# Binding an archaeal Sm domain-containing protein

The target, an Sm domain-containing protein from Archaea: MGMESLLEKVLKEWKGHKVAVSVGGDHSFTGTLEDFDEEVILLKDVVDVIGNRGKQMLIGLEDINWIMLLE

The starting design, an 84-residue minibinder: SKYDIEIRSGRNKNNDPVYSAKIFDGDTTYIASLVIKKSGEEKVYYFKQDKEGTITEISKKELDFDEVEIRVEGDKVIVKVIKN

Predicted complex (target, then binder):
């Protein structure tokens, strides 16, 4: 089966947009969804819920509990 | 020897307390983030930030320290970092 997951469809649609991404349900990061592949997403200009900043972040697809479009 | 440690506090969107210890180790920074849920359950997340500014989530075993602990006692944040 070559069926694309809903997550992959959403990532294609939201690429280039600002998103919030959960790691573990109670900790999250915001950033621009720059790119993704079968294993990870890449966020740019990242900040966490309490202000820790980074230029970019790699998040494993299997570690995403939710993703939210922020614009 | 001592490490420079930056402590931050705040709340997540569920209004749970969140505390972080950012530990500066040369060109690499480690972040331990403690979330205290309403149930009283505590969960700690660990991250590494390299000199390029890239953050990745890591396991506790991937920390380059023999021990890293963050916890809260009363109104104090306790951070312990040991490397032999």
């Amino acid at each position: 089966m070559g069926m694309e997951s809903l997550l992959e469809k959403v990532l294609k649609e939201w690429k280039g947009h600002k998103v919030a991404v959960s790691v573990g349900g109670d900790h999250s990061f915001t950033g621009t969804l720059e790119d993704f592949d079968e294993e990870v997403i890449l966020l740019k200009d990242v900040v966490d819920v309490i202000g820790n900043r980074g230029k970019q972040m790699l998040i494993g697809l299997e570690d995403i509990n939710w993703i939210m479009l922020l614009e | 020897s001592k490490y420079d440690i930056e402590i931050r506090s705040g709340r997540n969107k569920n209004n749970d307390p969140v505390y972080s210890a950012k530990i500066f180790d040369g060109d690499t920074t480690y972040i331990a983030s403690l979330v205290i849920k309403k149930s009283g359950e505590e969960k700690v997340y660990y991250f590494k930030q390299d000199k390029e500014g890239t953050i990745t989530e890591i396991s506790k075993k991937e920390l380059d320290f023999d021990e890293v602990e963050i916890r809260v006692e009363g109104d104090k944040v306790i951070v312990k970092v040991i490397k032999n």

The site consists mostly of strands and loops. Binder strands 1 and 2 meet target V49 to N52, strands 3 and 4 cover target D26 and H27, and strand 5 pairs backbone to backbone with target K55, Q56 and L58. All structures and binding effects described here are computed predictions, not laboratory measurements.

Each trial makes replacements in the incumbent, the best design so far, and is compared with it.

## N12L+K13R

Binder N12 hydrogen-bonds to the backbone of target D26, and binder K13, in a loop, rests against target W66. If I introduce N12L+K13R, does binding go down?

Yes, it is predicted to drop, and the incumbent stays. The variant cannot be placed reliably, so its contacts are unknown. Leucine's side chain cannot form asparagine's hydrogen bond, which may matter, but either replacement could be responsible.

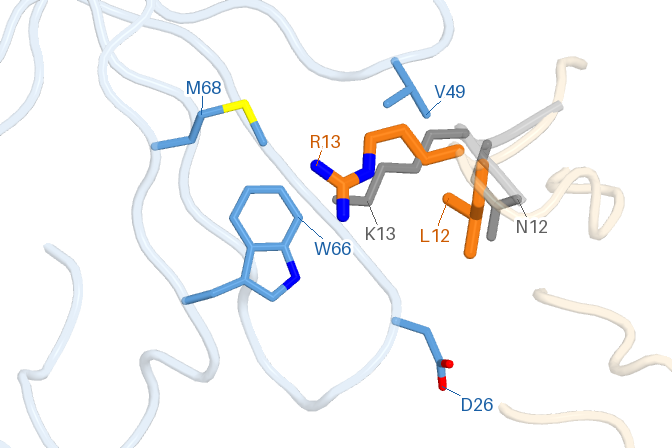
N12L+K13R, with old side chains in gray, new ones in orange, and target D26, V49, W66 and M68 in blue. These views use one predicted model apiece and draw its polar contacts as dashes; the text counts only contacts that most of the models share.

## E57L

Binder E57, on strand 5, lies close to another negative charge, target D63. What is E57L likely to do to binding?

It is predicted to enhance it, and E57L is carried forward. Leucine now lies against target D63, so the gain probably reflects relief of charge repulsion. Elsewhere, binder K43 gains a salt bridge to target D26 and a hydrogen bond to the backbone of target G24, while binder T56 leaves target L58.

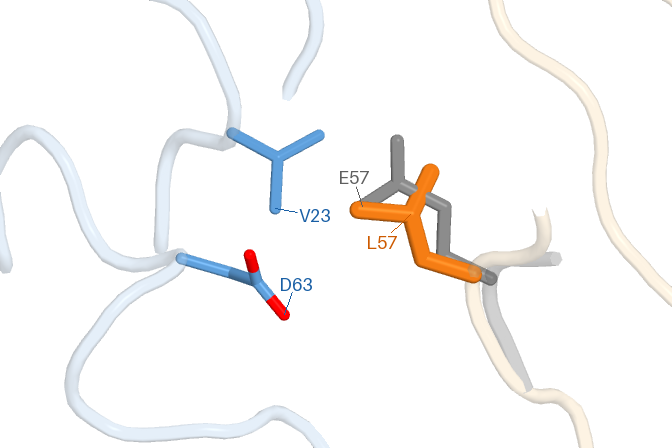
E57L with target V23 and D63.

## R8E+V18I

Binder R8, on strand 1, lies along target I50 and G51 and hydrogen-bonds to target N52. Binder V18, on strand 2, touches target V49 and I50. Does R8E+V18I leave binding unchanged?

No, predicted binding goes down, and neither replacement is kept. No dependable arrangement of the complex emerges. Glutamate may be a poor substitute for a long hydrogen-bond donor, or isoleucine may crowd the target loop.

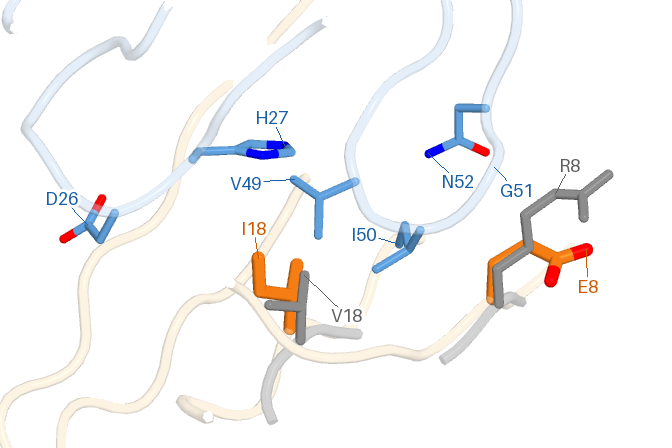
R8E+V18I with target V49, I50, G51 and N52.

## S20Q

Binder S20, on strand 2, hydrogen-bonds to target N52. If the binder carried S20Q, would its binding get stronger?

No, modelled binding stays about the same, and serine remains. Glutamine keeps the bond and reaches target I50, but binder R8 loses target I50 and G51, binder K22 loses target N52, and binder D16 nears the like-charged target D26. The gain and losses may cancel.

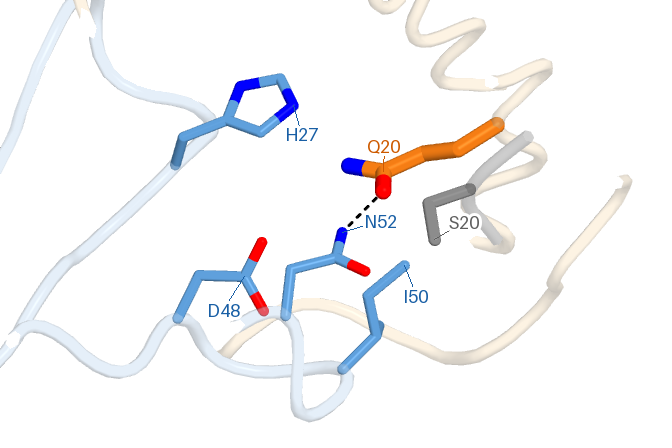
S20Q with target H27, D48, I50 and N52.

## S9E+E62I

Binder S9, on strand 1, only grazes target I50, and binder E62 sits in a loop with no lasting target contact. Would S9E+E62I make the binder better?

Probably not; it looks worse in the prediction, and the incumbent stands. Binder E9 still just brushes target I50, and binder I62 forms no steady contact, so the interface does not explain the decline.

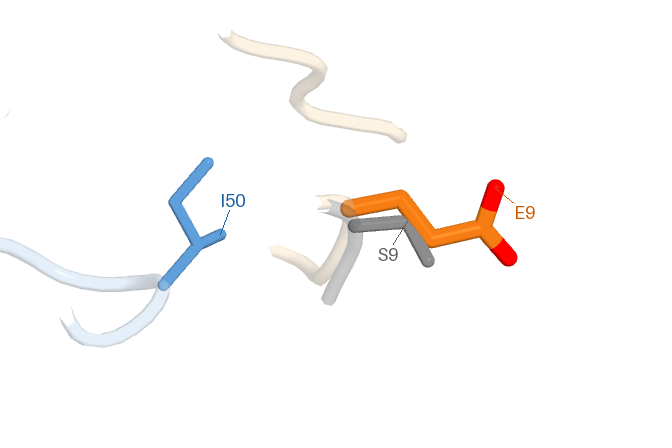
S9E with target I50.

## R8K+K37L

Binder R8 contacts target I50, G51 and N52, while binder K37, on strand 3, forms a salt bridge with target D26. If I introduce R8K+K37L, does binding go down?

No, it is predicted to hold steady, and the pair is not adopted. Binder K8 trades arginine's contacts for a hydrogen bond to the backbone of target G51. Binder L37 touches target D26 without the salt bridge. Both replacements may be harmless, or one may offset the other.

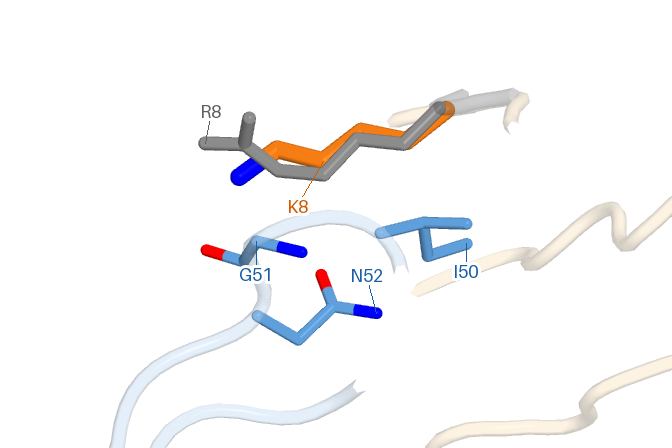
R8K with target I50, G51 and N52.

## F47K+I55E

Binder F47, on strand 4, nestles among target H27, F29 and M57. Binder I55, on strand 5, touches target G54 and M57 and pairs its backbone with target Q56 and L58. What is F47K+I55E likely to do to binding?

It is expected to diminish it greatly, and the incumbent stays. No reliable bound structure results. Putting two charges against the largely nonpolar patch around target M57 is a plausible cause, though their separate costs are unknown.

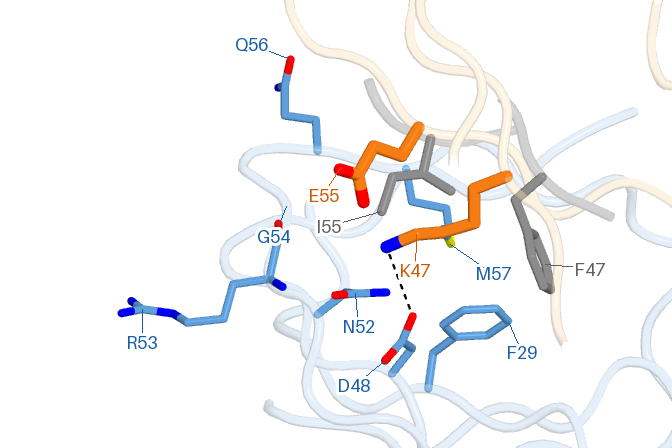
F47K+I55E with target F29, G54, Q56 and M57.

## S33T+K37L

On strand 3, binder S33 touches and hydrogen-bonds to target H27, and binder K37 makes its salt bridge with target D26. Does S33T+K37L leave binding unchanged?

No, predicted binding goes up sharply, and both replacements join the incumbent. Binder T33 rests on target H27 and binder L37 on target D26, with neither polar bond retained. Binder K22 also loosens from target N52. Threonine and leucine may offer better-fitting surfaces, and threonine generally suits strands. The neutral R8K+K37L result hints that S33T matters more, but neither replacement is tested alone.

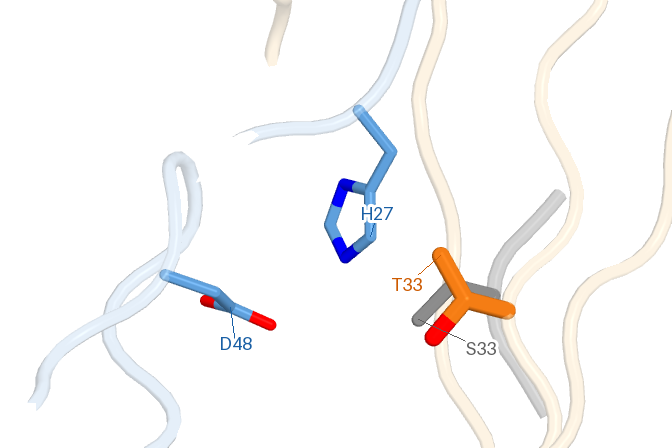
S33T with target H27 and D48.

## K13L+A32V

In the incumbent, binder K13 only skims target M68, and binder A32, on strand 3, has no steady partner on the target. If the binder carried K13L+A32V, would its binding get stronger?

Yes, it is predicted to strengthen, and both are carried forward. Binder L13 settles against target W66, and binder I31 gains contact with target N52. Leucine plausibly suits the aromatic ring, while valine, which makes no lasting target contact, may stabilize its strand. The credit cannot be divided.

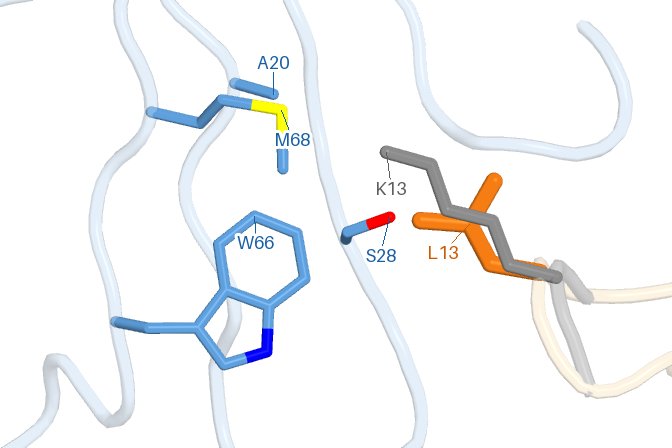
K13L with target A20, S28, W66 and M68.

## V18A+S20T

On strand 2, binder V18 touches target I50, and binder S20 hydrogen-bonds to target N52. Would V18A+S20T make the binder better?

Probably not; the prediction looks far worse, and the pair is dropped. Both new residues keep those contacts, but binder R8, I31 and V35 lose target G51, N52 and D26, respectively, and binder D16 approaches the like-charged target D26. Altered side-chain shapes on this strand may shift how the whole sheet sits.

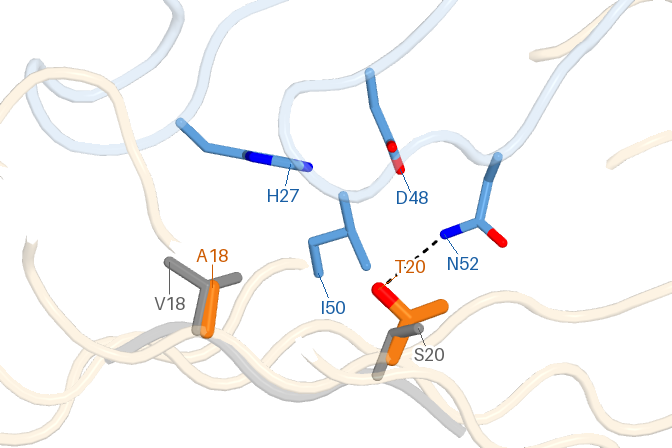
V18A+S20T with target H27, D48, I50 and N52.

## V18F

Binder V18 presents a compact, branched side chain to target I50. If I introduce V18F, does binding go down?

Yes, computed binding drops steeply, so valine stays. Phenylalanine reaches target H27 and V49 as well as I50, while binder L13 gains target V49 and binder T56 gains target L58. Yet binder R8, I31 and V35 lose the same contacts as in the previous trial. The ring probably props neighboring surfaces apart, so extra contacts need not mean a better fit.

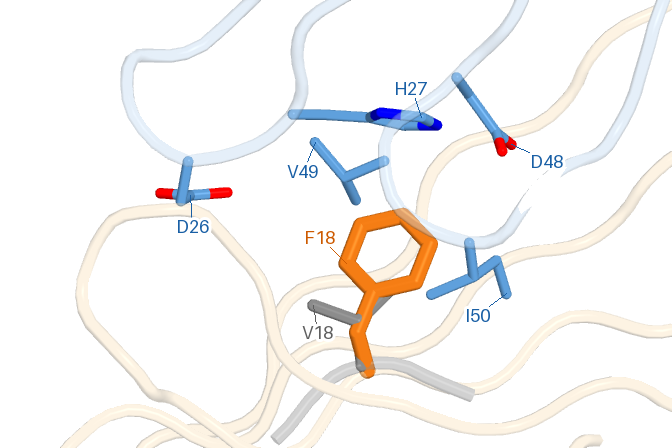
V18F with target H27, V49 and I50.

## R8E+I55K

Binder R8 holds target I50, G51 and N52, and binder I55 meets target G54 and M57 within the strand pairing. What is R8E+I55K likely to do to binding?

It is predicted to diminish it severely, and the incumbent is retained. The complex is too uncertain to read contacts from. Both charges at binder position 55 have now accompanied large losses, suggesting a need for a nonpolar side chain, although each comes with another suspect replacement.

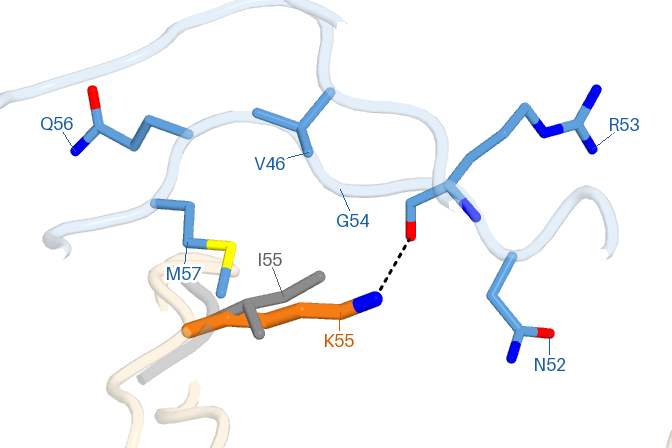
I55K with target V46, G54, Q56 and M57.

## F47V+T54H

Binder F47 contacts target H27, F29 and M57, while binder T54, on strand 5, touches and hydrogen-bonds to target Q56. Does F47V+T54H leave binding unchanged?

No, modelled binding goes down, and neither is kept. Valine scarcely reaches target F29, and histidine touches target Q56 without the bond. Among other shifts, binder L57 moves from target D63 to target V23 and F29, and binder R8 leaves target I50. The missing ring, the missing bond or both could explain the loss.

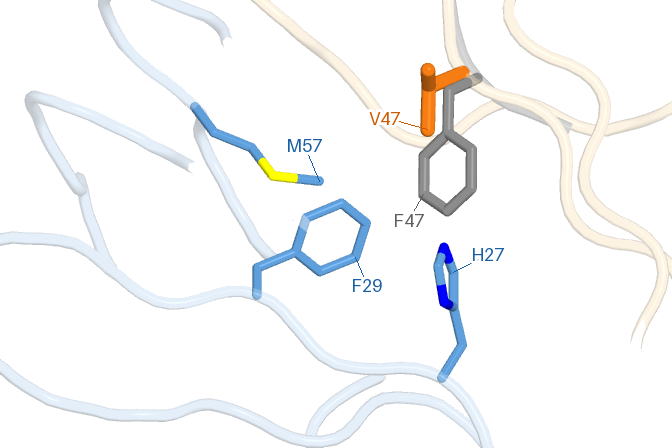
F47V with target H27, F29 and M57.

## S9E

Binder S9 makes only glancing contact with target I50. If the binder carried S9E alone, would its binding get stronger?

No, predicted binding stays about the same, and serine is retained. Glutamate is just as peripheral. This points toward E62I as the cause of the earlier S9E+E62I decline, although the incumbent has changed since then.

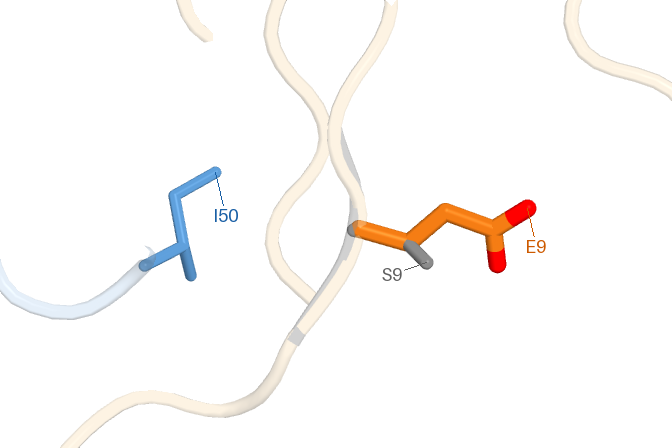
S9E with target I50.

## E52N

Binder E52, in the loop before strand 5, lightly brushes target K55. Would E52N make the binder better?

Probably not; the prediction looks unchanged, and the incumbent stands. Asparagine brushes the same lysine, suggesting that the charge contributes little. Binder T56 gains contact with target L58, while binder T54 loses its hydrogen bond to target Q56, which may therefore be dispensable.

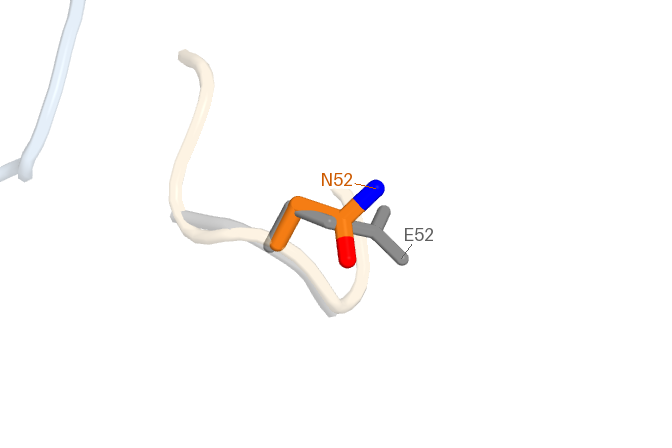
E52N, with no target residue close enough to be drawn.

## S9F+T33E

Binder S9 sits at the fringe of target I50, and binder T33 rests against target H27. If I introduce S9F+T33E, does binding go down?

Yes, it is predicted to fall a long way, and the pair is discarded. Phenylalanine remains peripheral. Glutamate hydrogen-bonds to target H27 and N52 but lies near the negative target D48. Meanwhile, binder R8 loses target I50 and G51, and binder I31 loses target N52. Repulsion may outweigh the new bonds, though an effect of S9F cannot be excluded.

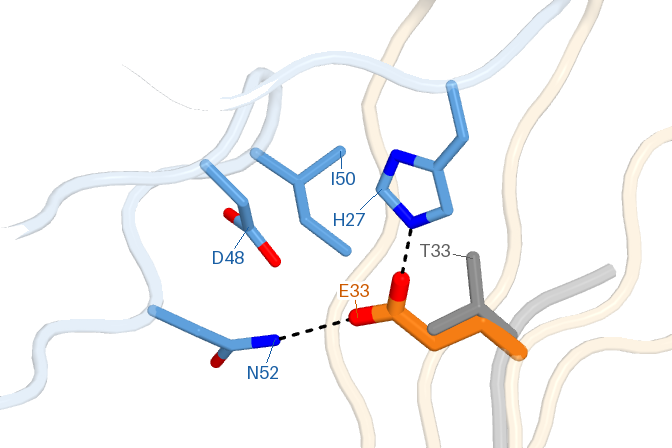
T33E with target H27, D48, I50 and N52.

## K22S

Binder K22, on strand 2, has only marginal contact with target N52. What is K22S likely to do to binding?

Likely nothing, according to the prediction, so lysine stays. Serine's contact is equally faint, suggesting that neither length nor charge matters much here.

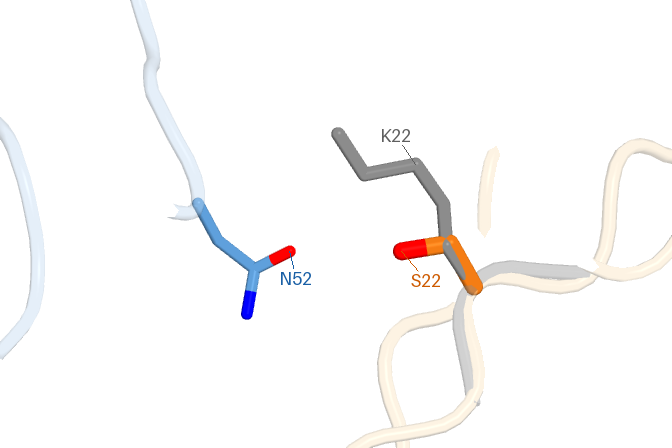
K22S with target N52.

## The resulting design

The best design overall carries K13L+A32V+S33T+K37L+E57L. It is predicted to bind far better than the start, and its interface is modelled with confidence.

Its sequence: SKYDIEIRSGRNLNNDPVYSAKIFDGDTTYIVTLVILKSGEEKVYYFKQDKEGTITLISKKELDFDEVEIRVEGDKVIVKVIKN

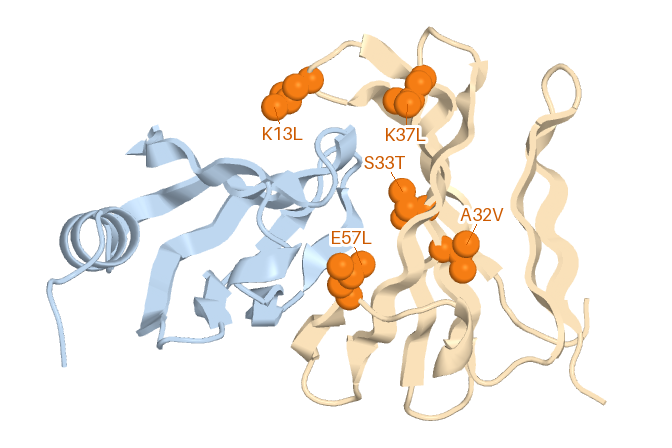
The whole final complex, with the target in pale blue, the binder in pale orange, and side chains that differ from the start as orange spheres.

## What this target wants from a binder

The predictions favor a sheet whose strand 5 pairs with target K55, Q56 and L58, backed by nonpolar side chains. Binder I55 and the aromatic F47 cover target M57, while binder Y45 spans target V23, G24, D26 and H27, although no trial tests that tyrosine.

Around target I50 to N52, the favored arrangement has a long hydrogen-bond donor at binder position 8, a compact valine at 18 and a hydrogen-bonding serine at 20, where glutamine is also tolerated. The best-ranked design adds threonine at binder position 33 against target H27, and leucines at 13, 37 and 57 against target W66, D26 and D63, respectively. Of these gains, only E57L is isolated. Binder positions 9, 22 and 52 tolerate the single replacements tried.

The predictions argue against a bulky ring at binder position 18 and a negative charge at 57. With less certainty, because the replacements come in pairs, they also disfavor glutamate at 8 or 33, a charge at 47 or 55, and a smaller side chain at 18 or 47. Overall, they favor close fit without like-charge repulsion over simply adding contacts.